Engineer: The target is a DUF3237 family protein from Actinomycetota, possibly just one domain of it.

Target sequence: MSGSVRHHLCSCETPHGQQCPLLRFHAPTRITNRHARGRRRAMIHGMELTPFATLTLETSSEGLHFLGTTPVGLRIIQEIVGARIEGPRISASLKGAAAADWLAVDAAGVATFDIRMTLVTDDGAILYLRYEGRADWSEGLGKGPIDAAFWFEAGDERYTWLNALLPVGQGRTTAGGAIVYELFQLA

Starting minibinder: MKILEYAKEIMKNFLKDNQSDAMEGYQEVKIALLENFGDELTPEEADQIAIKALEKAREELKKEKEEKR

In silico complex, binder last:
């Protein structure tokens, strides 16, 4: 005789309105202590963010182009000369030279980002990556984190699981001039 | 022109620093132009001077690297 039947009756499958006590009493908690890292976050409407990958972008000074003020604000184009994405399920690098960021910074200092690139996985799959971002650069160009959302396209069936993801992340410039995003996905 | 040469030298100093990028240089040049010549320049005019300064600084640094070889 086990009590495990009661856990089944508390599931959301029951139509008789039994409330699952685990779902309604948890508050969101951000754990910053290293020893608590990796503990389950409190649920917010049944959504969790889990680590997905790290994306590192390499740029060049020669590949930075300014148009000046246009109808969309200060238009900046940054060529991307290298990229690496590394995570538990994906390891890939920039393929080819057709990669750039199409930035615009409006009069209030709101920066927008629009990036497209081709990647190749370490095991040979060709991927498309696009992301769009926002930053508050009112204190200066490049002075503030970039919040972004990421889209993949994959035709290789080893990677078609990417097609249904919408990871998010925040990017920052490193001392060496690379831009690093820690990417998270909805669980 | 004297304003452009001023802007170019600021930009050139930023591009020589391996830890700086042209985005920082562009912003610093634009700030300097507006602070020192803001009664004479619109922000749009300062943009165009900063763009020209960037191109001239790139050209001069390229020549200097070729000469050192």

Analyst: All structures and binding effects here are computed estimates, untested by experiment.

Engineer: Is the variant with Glu24Gln and Lys62Arg worth pursuing for binding?

Analyst: Yes, it is predicted to bind better and becomes the working design. On binder helix 3, Arg62 forms a salt bridge with target Glu62, where lysine had no steady contact. That charge pairing plausibly helps, though the substitutions aren't separated. Binder position 24, on helix 2, makes no lasting contact either way.

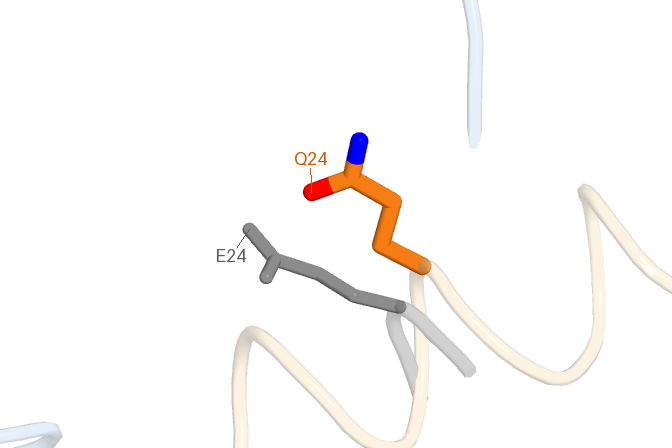
Glu24Gln, with the old side chain gray and the new orange; target residues would be blue, but none is close enough to draw. These views use one predicted model apiece and draw its polar contacts as dashes; the description keeps to bonds found in a majority of the models.

Engineer: How would binding shift if the binder took on Leu54Phe and Arg58Glu?

Analyst: It would probably hardly shift, so the working design stands. On helix 3, the larger Phe54 extends leucine's contact with target Phe66 to Ser61 and Leu64. But Glu58 gives up arginine's hydrogen bonds to the target's Ser61 and Leu64 backbone, and brings negative charge near its Glu62. Binder Asp47 also loses target Gly68 and Thr69. Gains and losses may cancel.

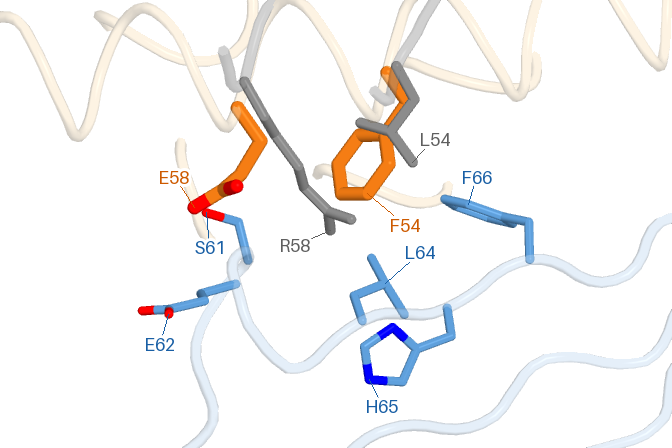
Arg58Glu and Leu54Phe beside target Ser61, Glu62, Leu64 and Phe66.

Engineer: What happens when the binder carries Gln48Ala, Ile51Arg and Leu54Arg?

Analyst: Predicted binding deteriorates sharply, with no reliable bound arrangement. Binder Gln48 only grazed the target, but Ile51 and Leu54 both rested on its Phe66, and Ile51 on its Leu67 too. Charged arginines likely suit that greasy patch poorly.

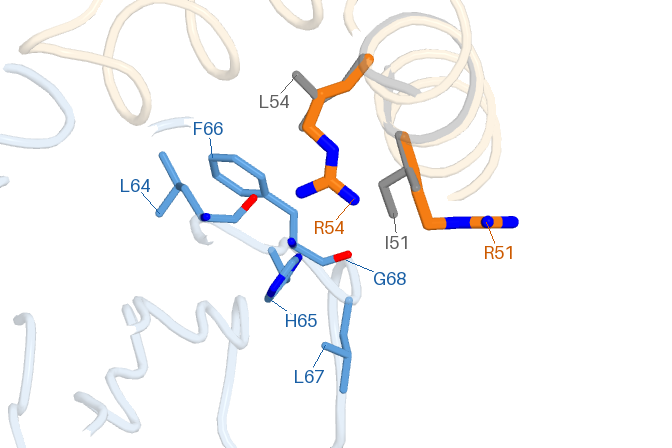
Ile51Arg and Leu54Arg, overlaid on the earlier pose, near target Leu64, Phe66 and Leu67.

Engineer: Is Gln19Glu with Ala22Val and Arg58Tyr worth pursuing?

Analyst: No, it is predicted to bind far worse, and its placement is uncertain. Binder Gln19, in a loop, had no steady contact. Ala22, on helix 2, just brushed target Ser61, Leu64 and Phe66, where branched valine may not fit. Tyrosine may also fail to replace Arg58's hydrogen bonds to the target backbone.

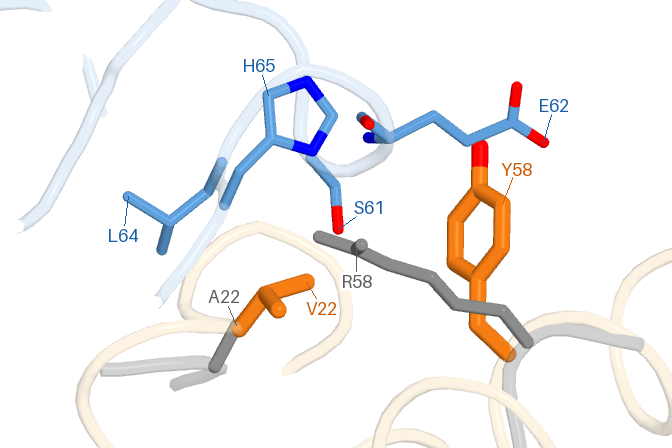
Arg58Tyr and Ala22Val, overlaid on the earlier pose, near target Ser61, Glu62 and Leu64.

Engineer: How would binding shift with Met23Phe, Gln27Tyr, Asp47His and Ile51Phe?

Analyst: It would likely weaken greatly, and no convincing complex emerges. The binder's flexible Met23 nestled among target Leu64, Phe66, Ile76, Trp137 and Leu141. Its Gln27 hydrogen-bonded to the target's Leu141 backbone, and its Asp47 to Thr69. Rigid rings at these positions and at 51 may crowd the interface, but none can be singled out.

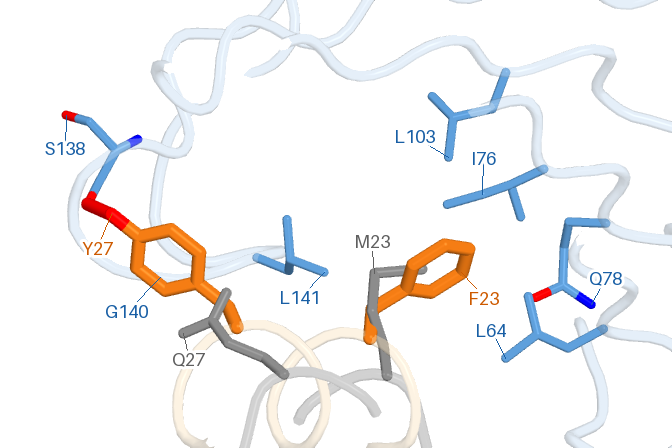
Met23Phe and Gln27Tyr near target Leu64, Ile76, Gly140 and Leu141.

Engineer: What happens with Ile51Lys and Arg58Ile?

Analyst: Binding probably deteriorates severely, with no trustworthy placement. The chemistry looks reversed: a charge replaces the hydrocarbon against target Phe66 and Leu67, while a side chain unable to hydrogen-bond replaces the donor to the target backbone.

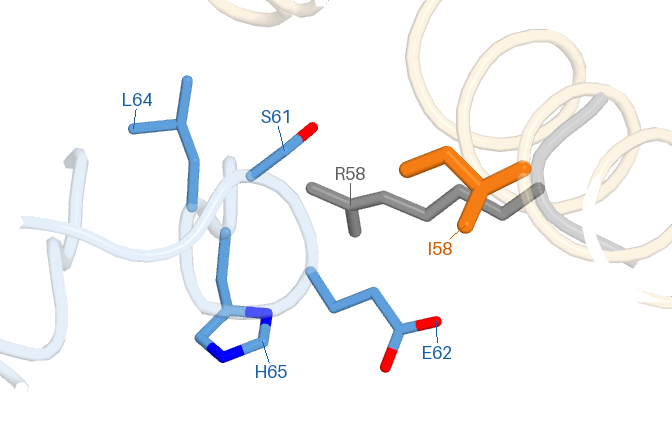
Arg58Ile, overlaid on the earlier pose, near target Ser61, Glu62 and Leu64.

Engineer: Is the variant with Asp21Leu, Leu54Phe and Arg58Lys worth pursuing?

Analyst: Yes, predicted binding is better, and this is the new working design. Binder Phe54 covers target Leu64 as well as Phe66. Lys58 keeps the positive charge and the hydrogen bond to the target's Ser61 backbone, though not to Leu64. In the binder's loop, position 21 still has no steady contact, while Gln24 now touches target Lys143. Phe54 may pay off when 58 remains a positive donor, but Leu21 could contribute too.

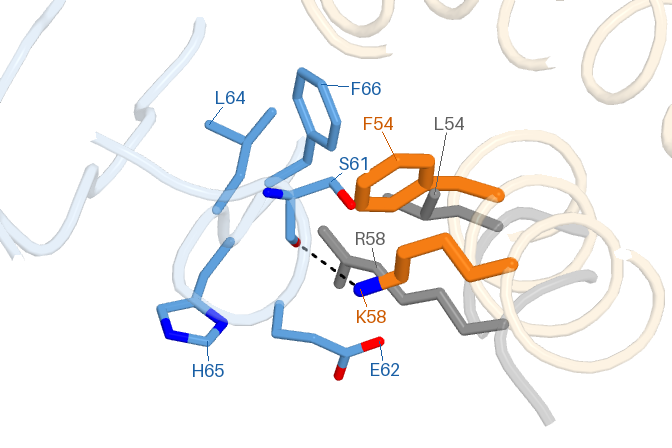
Arg58Lys and Leu54Phe beside target Ser61, Leu64 and Phe66.

Engineer: How would binding shift with Gln19Lys, Tyr26Glu and Ile51Leu?

Analyst: It would likely weaken a great deal, leaving no dependable model of the complex. On binder helix 2, Tyr26 lay against target Phe66 and Leu74, and glutamate trades that ring for a charge on a nonpolar surface. Binder Gln19's hydrogen bond to target Ser61 and Ile51's fit against Phe66 may suffer too.

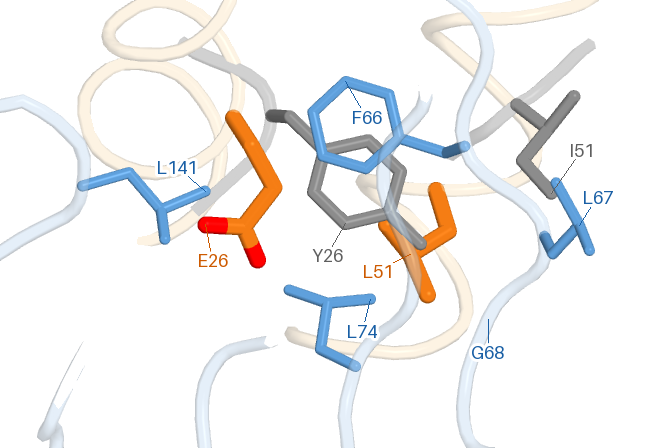
Ile51Leu and Tyr26Glu near target Phe66, Leu67 and Leu74.

Engineer: What happens with Gln19Phe, Ser20Asn, Gln24Leu and Lys58Tyr?

Analyst: Predicted binding falls steeply, and the binder's position is unresolved. Its Gln19 and Lys58 both hydrogen-bonded to target Ser61, its Ser20 skimmed Thr173, Thr174 and Gly177, and its Gln24 touched Lys143. Tyrosine at 58 again accompanies a large drop, though other substitutions cloud both cases.

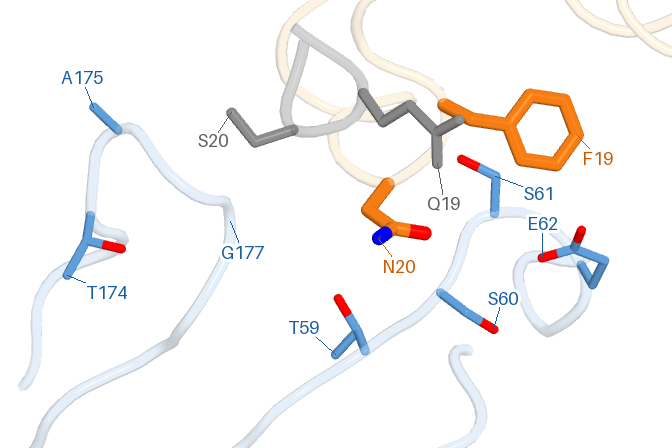
Gln19Phe and Ser20Asn near target Ser61, Thr174 and Gly177.

Engineer: Is Gln19Pro with Ala22Gly, Gln27Asp and Asp47Gln worth pursuing?

Analyst: Yes, it is expected to bind better, and all four carry into the working design. Binder Pro19 and Gly22 hydrogen-bond to target Ser61 through their backbones, perhaps because glycine allows a closer approach. Asp27 keeps the bond to the target's Leu141 backbone, and Gln47 keeps one to its Thr69.

Binder Leu21, Tyr26 and Lys58 gain contacts with target Gly177, Leu141 and the Leu64 backbone, respectively. These apparently outweigh binder Met23 leaving target Phe66 and Ile76, and binder Asn18 losing its bond to Ala175.

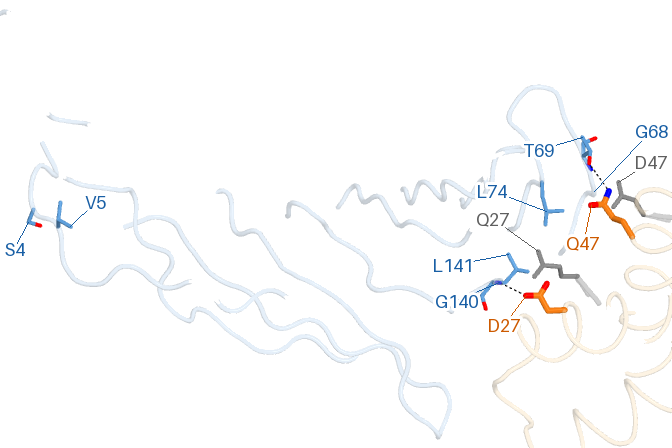
Gln27Asp and Asp47Gln near target Gly68, Thr69, Gly140 and Leu141.

Engineer: How would binding shift with Gln24Glu, Asp27Gln and Phe54Leu?

Analyst: It would likely weaken, so we keep the working design. Binder Leu54 still meets target Leu64 and Phe66 but no longer reaches Ser61. Gln27 holds target Leu141 as aspartate did, position 24 stays marginal, and binder Lys58 gains contact with target Glu62. Losing the ring is a plausible cause, though not an isolated one.

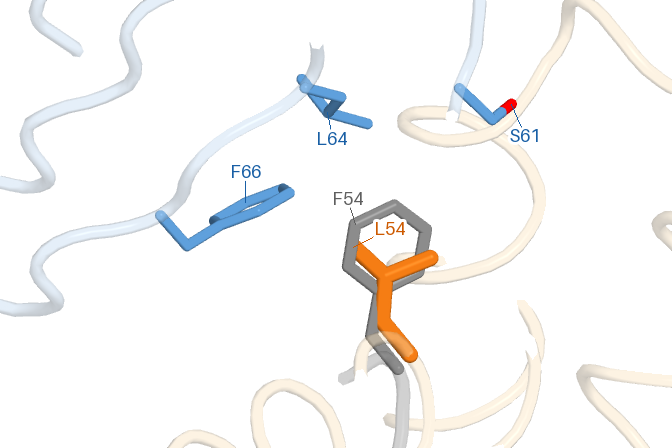
Phe54Leu beside target Ser61, Leu64 and Phe66.

Engineer: What happens with Tyr26Met, Ile51Tyr and Phe54Trp?

Analyst: Binding probably deteriorates greatly. Binder Tyr51 adds contact with target Gly68 and Leu74, and Trp54 bonds to the target's Leu64 backbone, but Met26 loses target Leu74. The binder's Gln47, Lys58 and Arg62 also lose their links to Thr69, Ser61 and Glu62. The bulkier rings may push helix 3 out of place.

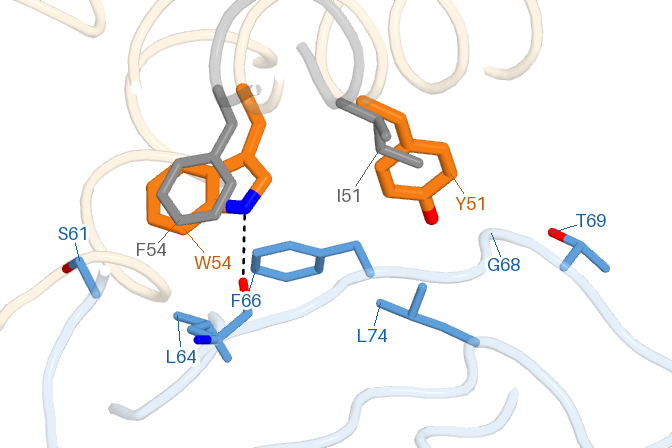
Phe54Trp and Ile51Tyr near target Leu64, Phe66, Gly68 and Leu74.

Engineer: Is the variant with Gly22Glu and Gln24Glu worth pursuing?

Analyst: No, it is predicted to bind much worse. Binder Glu22 hydrogen-bonds to target Ser61 and presses against Leu64, but binder Pro19 and Phe54 lose Ser61, and Leu21 loses Gly177. Position 24 remains peripheral. As with valine, a larger side chain at 22 may act as a wedge.

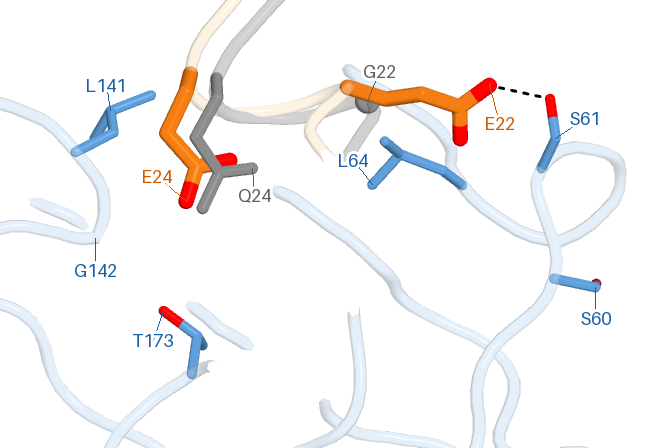
Gly22Glu and Gln24Glu near target Ser61, Leu64, Leu141 and Gly142.

Engineer: How would binding shift with Pro19Trp, Met23Val, Gln47Asn and Arg62Asn?

Analyst: It would likely weaken sharply. The shorter side chains seem to fall short: Val23 misses target Trp137, Asn47 only grazes Thr69, and Asn62 offers Glu62 a hydrogen bond instead of a salt bridge. New contacts from binder Trp19 to target Ser61 and Glu62, and from binder Glu44 to Thr69, apparently don't compensate.

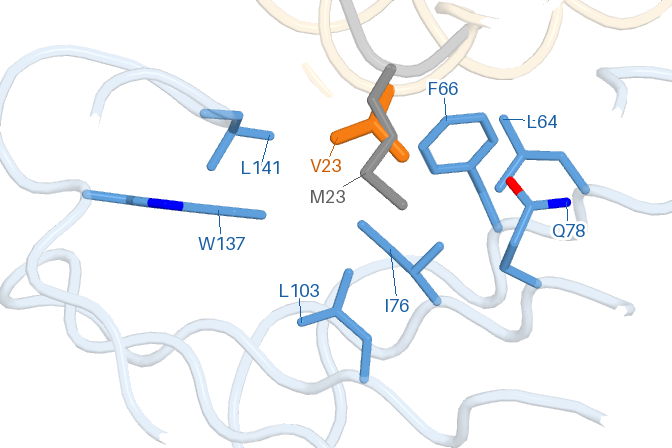
Met23Val among target Leu64, Ile76, Trp137 and Leu141.

Engineer: What happens with Pro19Leu, Ile51Val and Arg62Asn?

Analyst: Binding probably deteriorates sharply. Binder Leu19 still bonds to target Ser61 through its backbone, and Val51 still touches Phe66. Binder Ser20 and Asp27 gain target Gly176 and Gly140, while Leu21 loses Gly177. Asn62 scarcely reaches target Glu62, making the lost salt bridge a suspect again, though proline's rigidity may matter too.

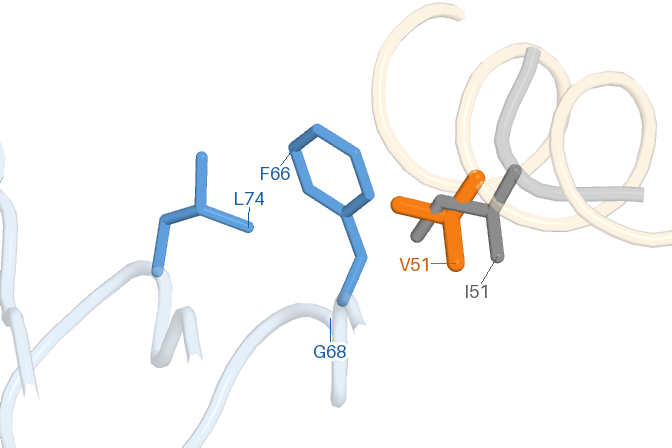
Ile51Val near target Phe66, Gly68 and Leu74.

Engineer: Which design comes out best overall?

Analyst: The working design that gained Pro19 and Gly22, which also carries Leu21, Gln24, Asp27, Gln47, Phe54, Lys58 and Arg62. It is predicted to bind far better than the start, with a confidently modelled interface.

Final sequence: MKILEYAKEIMKNFLKDNPSLGMQGYDEVKIALLENFGDELTPEEAQQIAIKAFEKAKEELRKEKEEKR

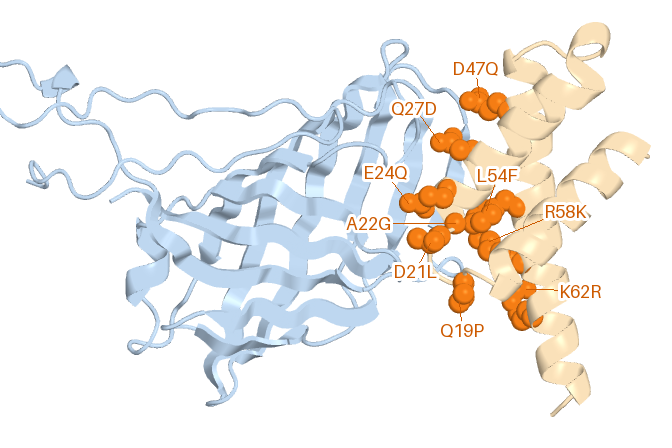
The final complex, with the target pale blue, the binder pale orange and side chains that differ from the start as orange spheres.

Engineer: What does this target want from a binder?

Analyst: The predictions favor a fitted nonpolar core. Binder Tyr26, Ile51 and Phe54 cover target Phe66, with Tyr26 also reaching Leu74 and Phe54 reaching Leu64. Long, flexible Met23 meets target Leu64, Trp137 and Leu141.

Around that core, they favor positive side chains on helix 3: Lys58 bonding to the target's Ser61 and Leu64 backbone, and Arg62 pairing with its Glu62. Binder Pro19 and Gly22 present backbone to target Ser61, while polar Asp27 and Gln47 hydrogen-bond to its Leu141 backbone and Thr69.

They disfavor charges against the Phe66 patch, bulk at binder position 22, larger rings in the core, and shorter side chains at 23 or 62. Every variant replacing Ile51 fares far worse in the predictions, even with leucine or valine. Because substitutions always come in groups, each preference remains an inference.